# Nanobody variants against a bacterial DUF4298 domain-containing protein

Our target was a DUF4298 domain-containing protein from bacteria.

Target sequence: MALLEKVRRLERYVQLTDGQVDDVLESTLDKMLERERQRLLRQQARLEAQIADFEARYGWNSEEFYHRFERGELGDDTDFVEWSATIEMLRDLQRTIDLLGGESTE

Starting nanobody sequence: EVQLVESGGGLVQAGGSLRLFCAASGFTVSSYSMAWLRQAPGKRREWVALIYFSGITSYAKSVKDRFTISRDNAKNTVSLQMNSLKPEDTAIYFCAKKSWLVSDEIDSWGQGTQVTVSS

Modelled complex:
């Protein structure tokens, strides 16, 4: 993987300089991380809006919907498949944001 | 430790208004989705309103356009403005912290506040 190898090379470079990297490099990394965080937060807002639309149309709480759908209690209406998929995407996105935002999973 | 304390309930005539408050401690309300639920006598607990992390709001059909959920991040509170109240809105109202990952994993809620709407 070319991107991961680039990151690993940068990590080794920073380690070799004992953390004394050029200010431009450090600032560039900060901006890249912040830009990615903002992109993910905008995506989260879009997914939350989609979920809220389903909640408004059906009058159901998404948490209860998801558990009943996963147990096979609601059938496979196209809306329900989309709703369930959107919930799963939001869950995965939230995990990614937590990792990037500095909240330890350790 | 997570604590949620609801207040603002009471007795009101049909057509009236009430504002409920939820004071949170042990976590920051703006970091989570927050919800109001209610339970009427002899009925299951039902969702009323939700404010997502992003600030997007969602409402049960029975209360849409009459109720408004909001949060005050400086006071770490969530509120529910209830207008045009009907007798069927009579219930104990609960504030809840929501987890999107697992429903069993952390729903915390308070003791509730009674709202009674007389006809």
């Amino acid at each position: 993987m070319a991107l991961l190898e680039k990151v690993r090379r940068l990590e080794r470079y920073v380690q070799l300089t004992d953390g004394q990297v050029d200010d431009v490099l450090e600032s560039t990394l900060d901006k890249m991380l912040e830009r990615e965080r903002q992109r993910l937060l905008r995506q989260q807002a879009r997914l939350e809006a989609q979920i809220a639309d389903f909640e408004a149309r059906y009058g159901w709480n998404s948490e209860e919907f998801y558990h009943r759908f996963e147990r096979g209690e609601l059938g496979d209406d196209t809306d329900f498949v989309e709703w369930s998929a959107t919930i799963e995407m939001l869950r995965d996105l939230q995990r990614t944001i937590d990792l990037l935002g500095g909240e330890s999973t350790e | 430790e997570v604590q949620l304390v609801e207040s603002g309930g009471g007795l009101v005539q049909a057509g009236g208004s009430l504002r409920l408050f939820c004071a949170a401690s042990g976590f920051t309300v703006s970091s989570y989705s927050m919800a109001w639920l209610r339970q009427a006598p002899g009925k299951r607990r039902e969702w009323v309103a939700l404010i997502y992390f992003s600030g997007i709001t969602s409402y049960a059909k029975s209360v849409k356009d009459r109720f408004t959920i909001s949060r005050d991040n400086a006071k770490n509170t969530v509120s529910l403005q209830m207008n045009s109240l009907k007798p069927e809105d009579t219930a104990i109202y609960f504030c809840a912290k929501k987890s999107w990952l697992v429903s069993d994993e952390i729903d915390s809620w308070g003791q509730g506040t009674q709202v009674t709407v007389s006809s």

All the structures and binding effects you'll meet here were computed, and none was tested by experiment.

## S99K

Let's begin in the binder's CDR3, where S99, which had no consistent contact with the target, became lysine. With S99K in place, the nanobody was predicted to bind better.

The lysine only grazed target Q94 and D98, but the binder shifted, bringing its L101 against target I51 and S62. A positive charge near the acidic D98 may have helped. This mutant became the parent, the design on which the next changes were made.

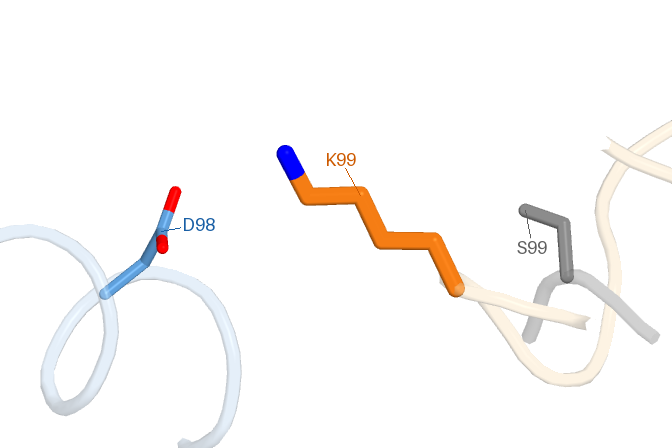
S99K beside target D98, with the old side chain in gray, the new one in orange and the target in blue. The close-ups each come from a single predicted structure, whose polar contacts are dashed; a bond that most other predictions lack is treated as absent in the text.

## Y52A

In CDR2, binder Y52 rested against target E48 and hydrogen-bonded to E55. This mutant cut it back to alanine. Relative to the parent, Y52A seemed to strongly disfavor complex formation in the model.

The binder could not be placed reliably, so we had no new contacts to inspect. Presumably a methyl group was too small to replace the ring's packing. The parent stayed.

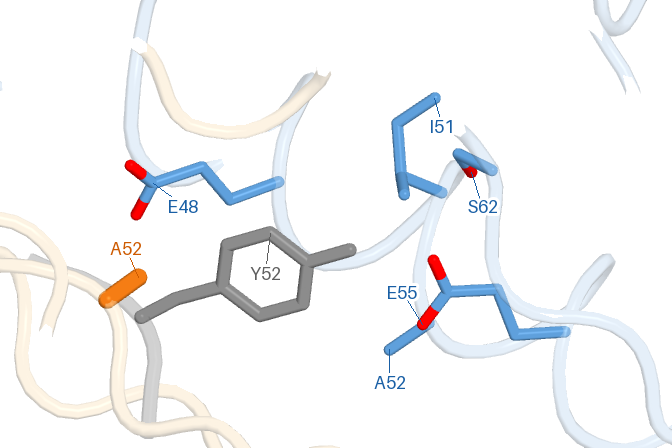
Y52A with target E48, I51, A52, E55 and S62.

## F53I/L101Y

Now take a pair of changes. Binder F53 in CDR2 lay against target L41 and Q44, and L101 in CDR3 against target I51 and S62. Here's what F53I/L101Y did: it raised predicted affinity.

In a shifted pose, I53 kept target Q44 and made a backbone hydrogen bond to E48. Y101 lay along target R91, Q94, R95 and D98, hydrogen-bonding to the aspartate. Tyrosine plausibly suited that polar stretch of helix, though either change could have supplied the gain. Both were carried forward.

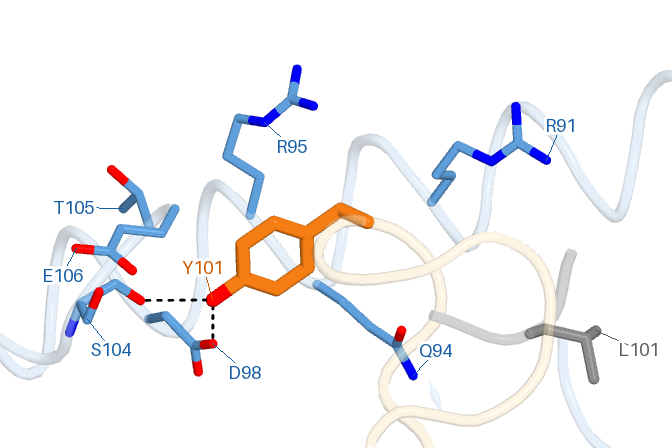
L101Y near target R91, Q94, R95 and D98, with the old binder laid onto the new pose.

## S33Y/W100Y

Binder S33 in CDR1 had no regular partner, whereas W100 in CDR3 touched target S62, E63, I87, L90, R91 and Q94, with a backbone hydrogen bond to Q94. With both changed to tyrosine, the nanobody was expected to bind about as well as the parent.

The pose moved, and Y33 hydrogen-bonded to target E48 and Q94. Y100 touched target Q94 and hydrogen-bonded to D98. These polar contacts may have offset the loss of tryptophan's broad surface. The parent was kept.

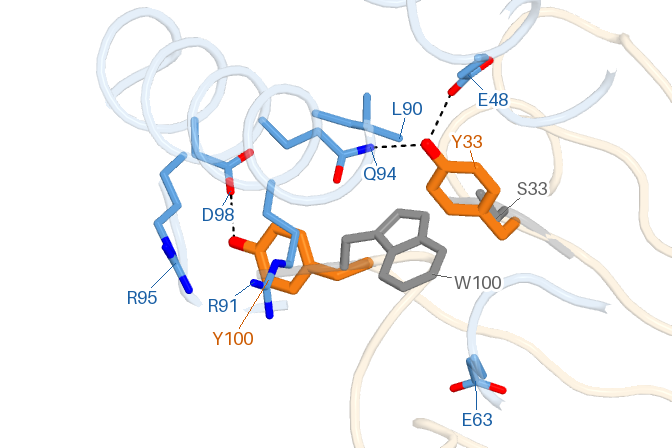
S33Y/W100Y among target residues including E48, R91, Q94 and D98.

## S33Y/W100Y/Y101V

This mutant again replaced the binder's idle S33 and widely engaged W100, and also changed Y101, which lay along target R91, Q94, R95 and D98. Relative to the parent, the trio was predicted to favor complex formation.

Y33 again bridged target E48 and Q94, Y100 leaned on target R91 and Q94, and V101 sat lightly near target I51, E55, S62, E63 and L90. Only Y101V separated this mutant from the previous one, so valine made the difference in this setting, perhaps by letting CDR3 settle as the pose shifted. This became the parent.

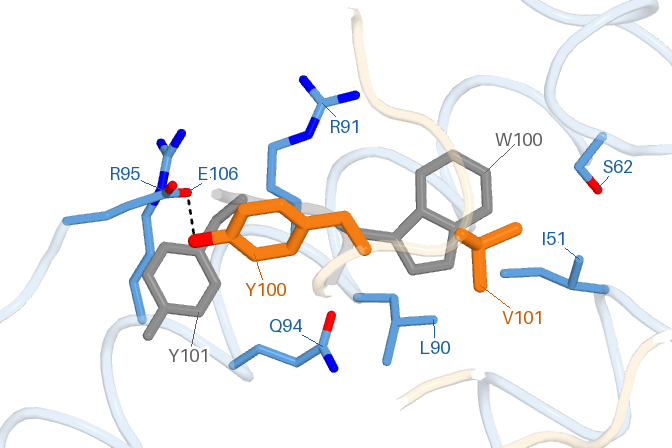
W100Y/Y101V with target residues including I51, S62, L90, R91 and Q94.

## V101N

Binder V101, which just brushed target I51, E55, S62, E63 and L90, next became asparagine, similar in size but polar. What did V101N do? It lowered predicted affinity.

N101 skimmed the same residues except L90, so the contacts explained little. Possibly the amide gave up water without finding a good hydrogen-bond partner. Valine stayed.

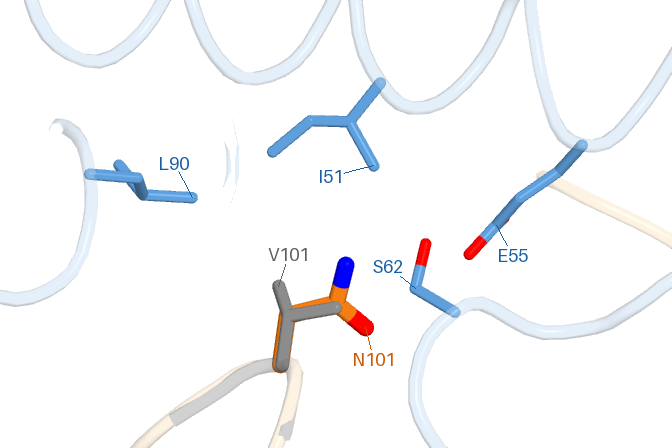
V101N near target I51, E55, S62 and L90.

## Y52L/V101K/S103R

By now, binder Y52 touched target E48, I51 and A52 and hydrogen-bonded to E55. In CDR3, V101 grazed the target patch around S62, and S103 grazed target E63 and H67. With Y52L/V101K/S103R in place, predicted binding was far worse.

No dependable pose emerged. Losing the ring or crowding CDR3 with long, positive side chains could have been responsible, but we couldn't separate the two. None of the changes was kept.

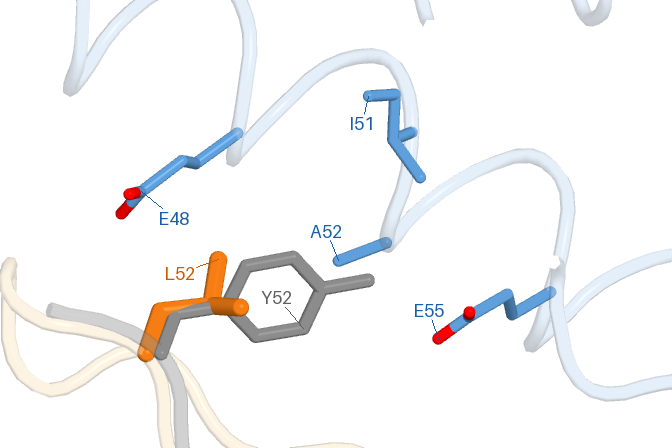
Y52L near target E48, I51, A52 and E55, with the mutant laid onto the parent's pose.

## I53V/I56F/Y100W

In the binder's CDR2, I53 lightly met target Q44, E48 and Q94, while I56 sat on target E48 and A49. In CDR3, Y100 leaned on target R91 and Q94. Compared with the parent, I53V/I56F/Y100W strongly disfavored the modeled complex.

V53 touched target Q44, F56 reached target A52 and E55, and W100 added target R95. The pose shifted, and binder Y33 lost its hydrogen bond to target Q94. The larger rings may have displaced the binder, although no single change could be blamed. The parent stood.

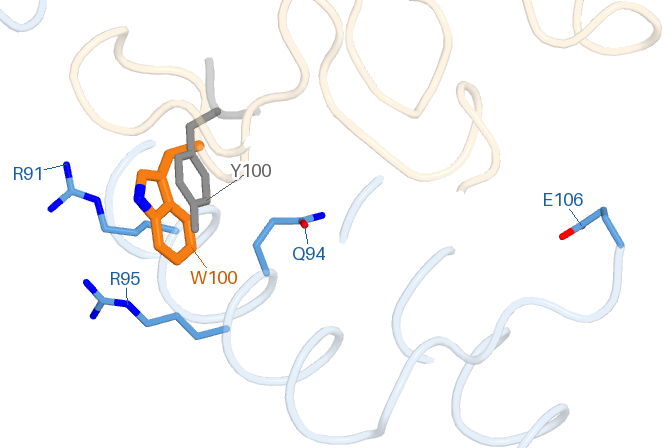
Y100W beside target R91, Q94, R95 and E106.

## Y52H/Y100D/V102W

Here binder Y52, on the target helix from E48 to E55, changed along with Y100, on target R91 and Q94. So did V102 in CDR3, which nestled against target S62, E63, Y66 and I87. The effect of Y52H/Y100D/V102W was a large drop in computed affinity.

H52 retained only target E48, and D100 made no lasting contact. W102 reached target Y66, I87, R91 and Q94, but that apparently could not make up for the packing lost elsewhere. The mutant was set aside.

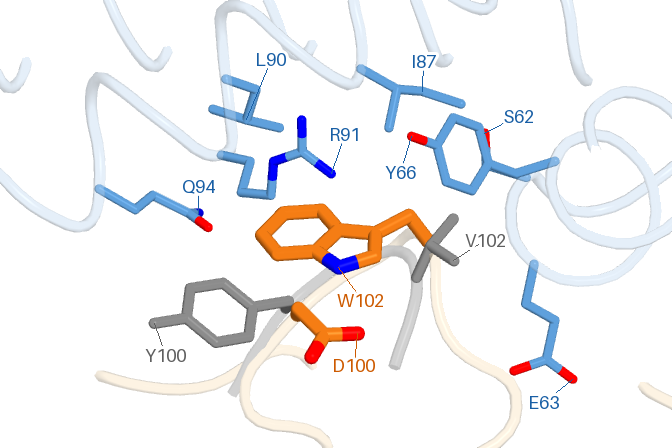
Y100D/V102W with target residues including Y66, I87, R91 and Q94.

## Y52M

Now consider binder Y52 alone, its ring against target E48, I51 and A52 and its hydroxyl bonded to E55. With methionine in its place, the nanobody was predicted to bind about the same.

M52 kept target E48 and A52. Meanwhile, binder I53 gained a backbone hydrogen bond to target E48, and binder V101 settled against target I51. Set beside alanine, this suggested that enough well-fitting bulk mattered more than the hydroxyl. The parent kept its tyrosine.

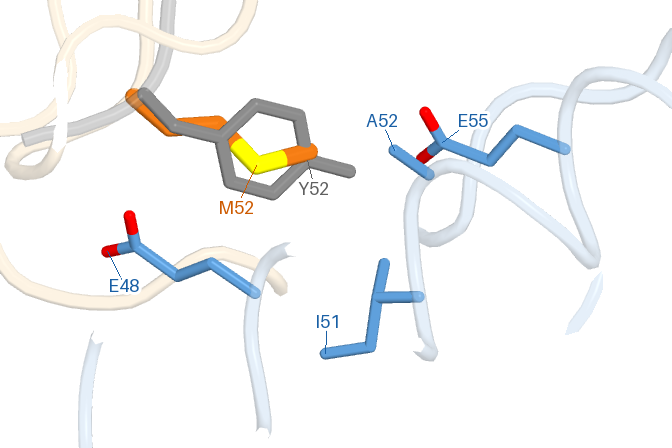
Y52M with target E48, I51, A52 and E55.

## Y52W/S54H

This mutant enlarged that same ring on the target's E48 to E55 stretch and replaced its CDR2 neighbor S54. The serine touched target A45 and hydrogen-bonded to E48 through both backbone and side chain. Relative to the parent, Y52W/S54H was computed to disfavor complex formation heavily.

The model gave no trustworthy arrangement. The bigger side chains may have overfilled the space against the helix, and neither was retained.

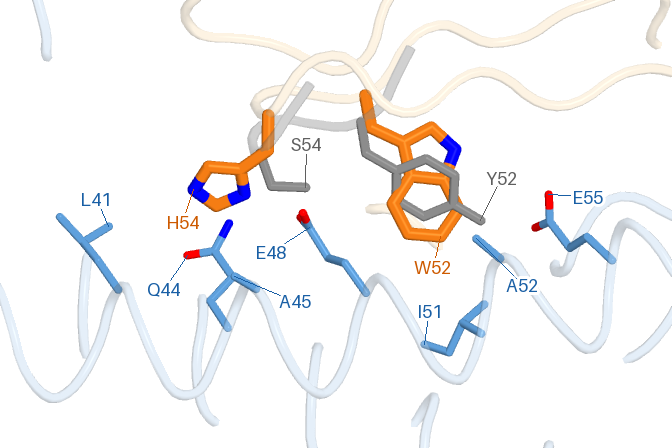
Y52W/S54H near target residues including A45, E48, A52 and E55.

## K99T/Y100K/V102F

Back in CDR3, binder K99 formed a salt bridge with target D98, Y100 lay on target R91 and Q94, and V102 met target S62, E63, Y66 and I87. Here's what K99T/Y100K/V102F did: it sharply lowered predicted affinity.

Neither T99 nor K100 held a contact. F102 found target I51, S62, I87, L90 and R91, while binder Y52 lost target I51 and A52. The missing salt bridge and tyrosine packing probably outweighed whatever phenylalanine offered. The parent remained.

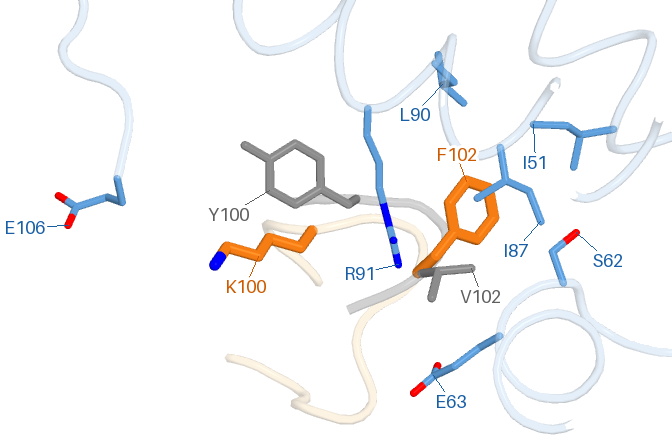
Y100K/V102F with target residues including I51, S62, I87, L90 and R91.

## Y100N

This time binder Y100, the ring against target R91 and Q94, was changed by itself. With Y100N in place, the nanobody was expected to bind worse.

N100 only just reached target Q94 and no longer met R91. Arginine and glutamine offer long side chains for a ring to lie against, and asparagine was likely too short to use them. Tyrosine stayed.

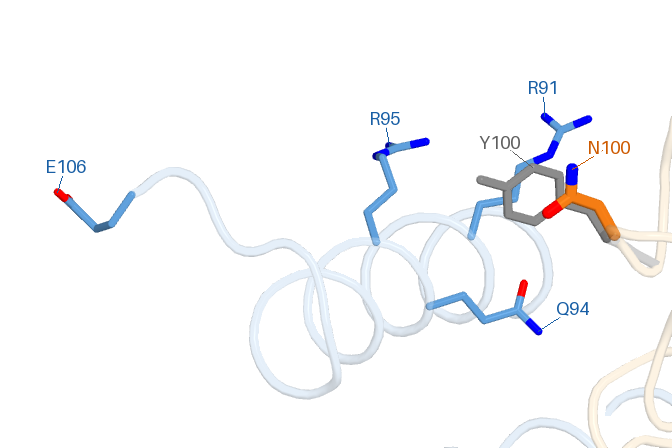
Y100N beside target R91, Q94, R95 and E106.

## S54G/Y100T

Next, two binder side chains shrank: S54, which touched target A45 and hydrogen-bonded to E48, and Y100, on target R91 and Q94. Against the parent, S54G/Y100T seemed to make the modeled complex much less favorable.

G54 kept just the backbone bond to target E48, and T100 had no stable partner. Losses in both loops may have added up, though their shares were unknown. The parent was unchanged.

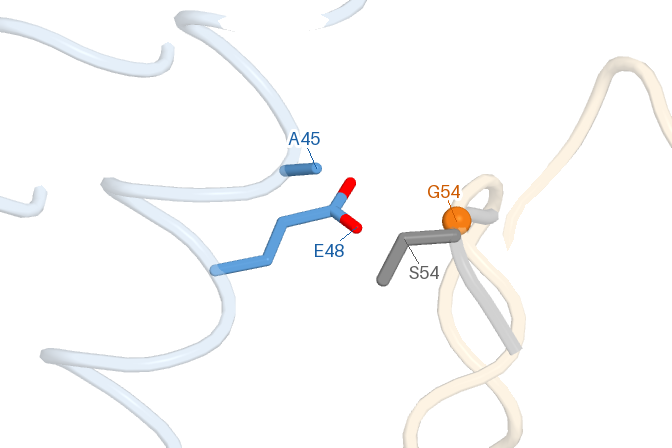
S54G next to target A45 and E48.

## S54R

What about a positive charge beside target E48? This mutant put arginine at binder S54, whose hydroxyl had bonded to that glutamate. The change lowered predicted affinity.

R54 lay against target Q44, A45 and E48 and kept the backbone hydrogen bond, but it lost the side-chain bond and formed no salt bridge. A short, well-placed hydroxyl seemed worth more than an opposite charge nearby. Serine stayed.

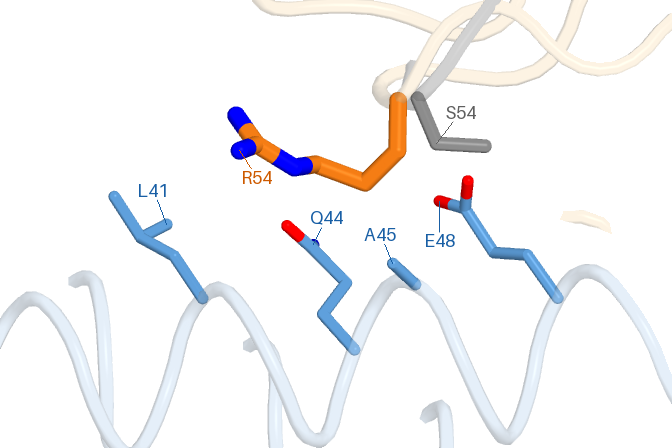
S54R with target L41, Q44, A45 and E48.

## I53R/I56R/V101G

Arginines replaced binder I53, in light contact with target Q44, E48 and Q94, and I56, which rested on target E48 and A49. Glycine replaced V101, loosely seated near target I51 and S62. With these changes in place, the nanobody was predicted to bind far worse.

Its position was too uncertain to read contacts from. The arginines may have crowded CDR2, or glycine may have loosened CDR3. The parent was retained.

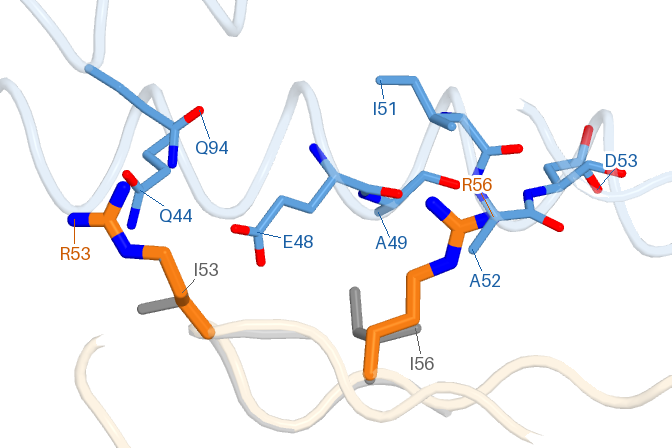
I53R/I56R near target Q44, E48, A49 and Q94, with the mutant laid onto the parent's pose.

## S33Y/F53I/S99K/W100Y/L101V

The best design overall came from the fifth mutant and carried these changes from the start. It was predicted to bind far better than the starting nanobody, with moderate confidence in its modeled interface.

Final sequence: EVQLVESGGGLVQAGGSLRLFCAASGFTVSSYYMAWLRQAPGKRREWVALIYISGITSYAKSVKDRFTISRDNAKNTVSLQMNSLKPEDTAIYFCAKKKYVVSDEIDSWGQGTQVTVSS

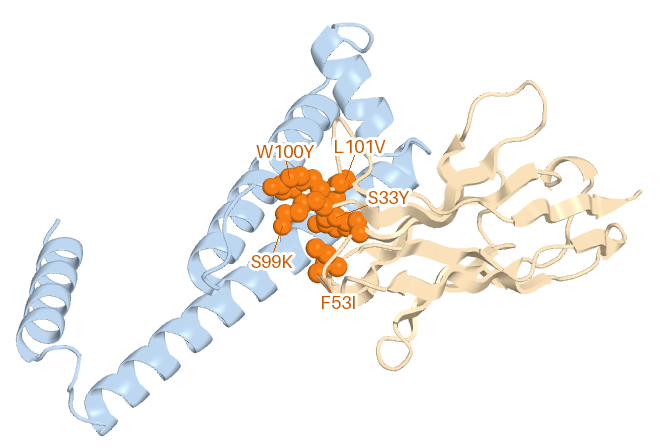
The whole final complex, with the target in pale blue, the binder in pale orange and side chains that differ from the start as orange spheres.

So what did this target want? Along its helix from Q44 to E55, the predictions favored a close-fitting CDR2, with tyrosine or methionine at binder position 52 and a small hydrogen-bonding serine at 54. In the best model, binder I56 covered target E48 and A49, binder S58 bonded to target E55, and binder Y33 linked target E48 and Q94. Framework W47 and K61 rested on target loop residues N61 and G59.

In CDR3, the predictions favored lysine at 99 facing target D98, alongside the salt bridge from binder K98 to target E63. They also favored an aromatic ring at 100, tyrosine in the best design, against target R91 and Q94, followed by a small nonpolar valine at 101. Binder V102 covered target S62, E63, Y66 and I87, though it was never changed alone.

As for what to avoid, the predictions argued against alanine at binder position 52, arginine at 54 and asparagine at 100 or 101. Combinations that put bulkier rings at 52, 54, 56 or 102, or added several positive charges, also fared poorly, though their individual changes could not be judged apart.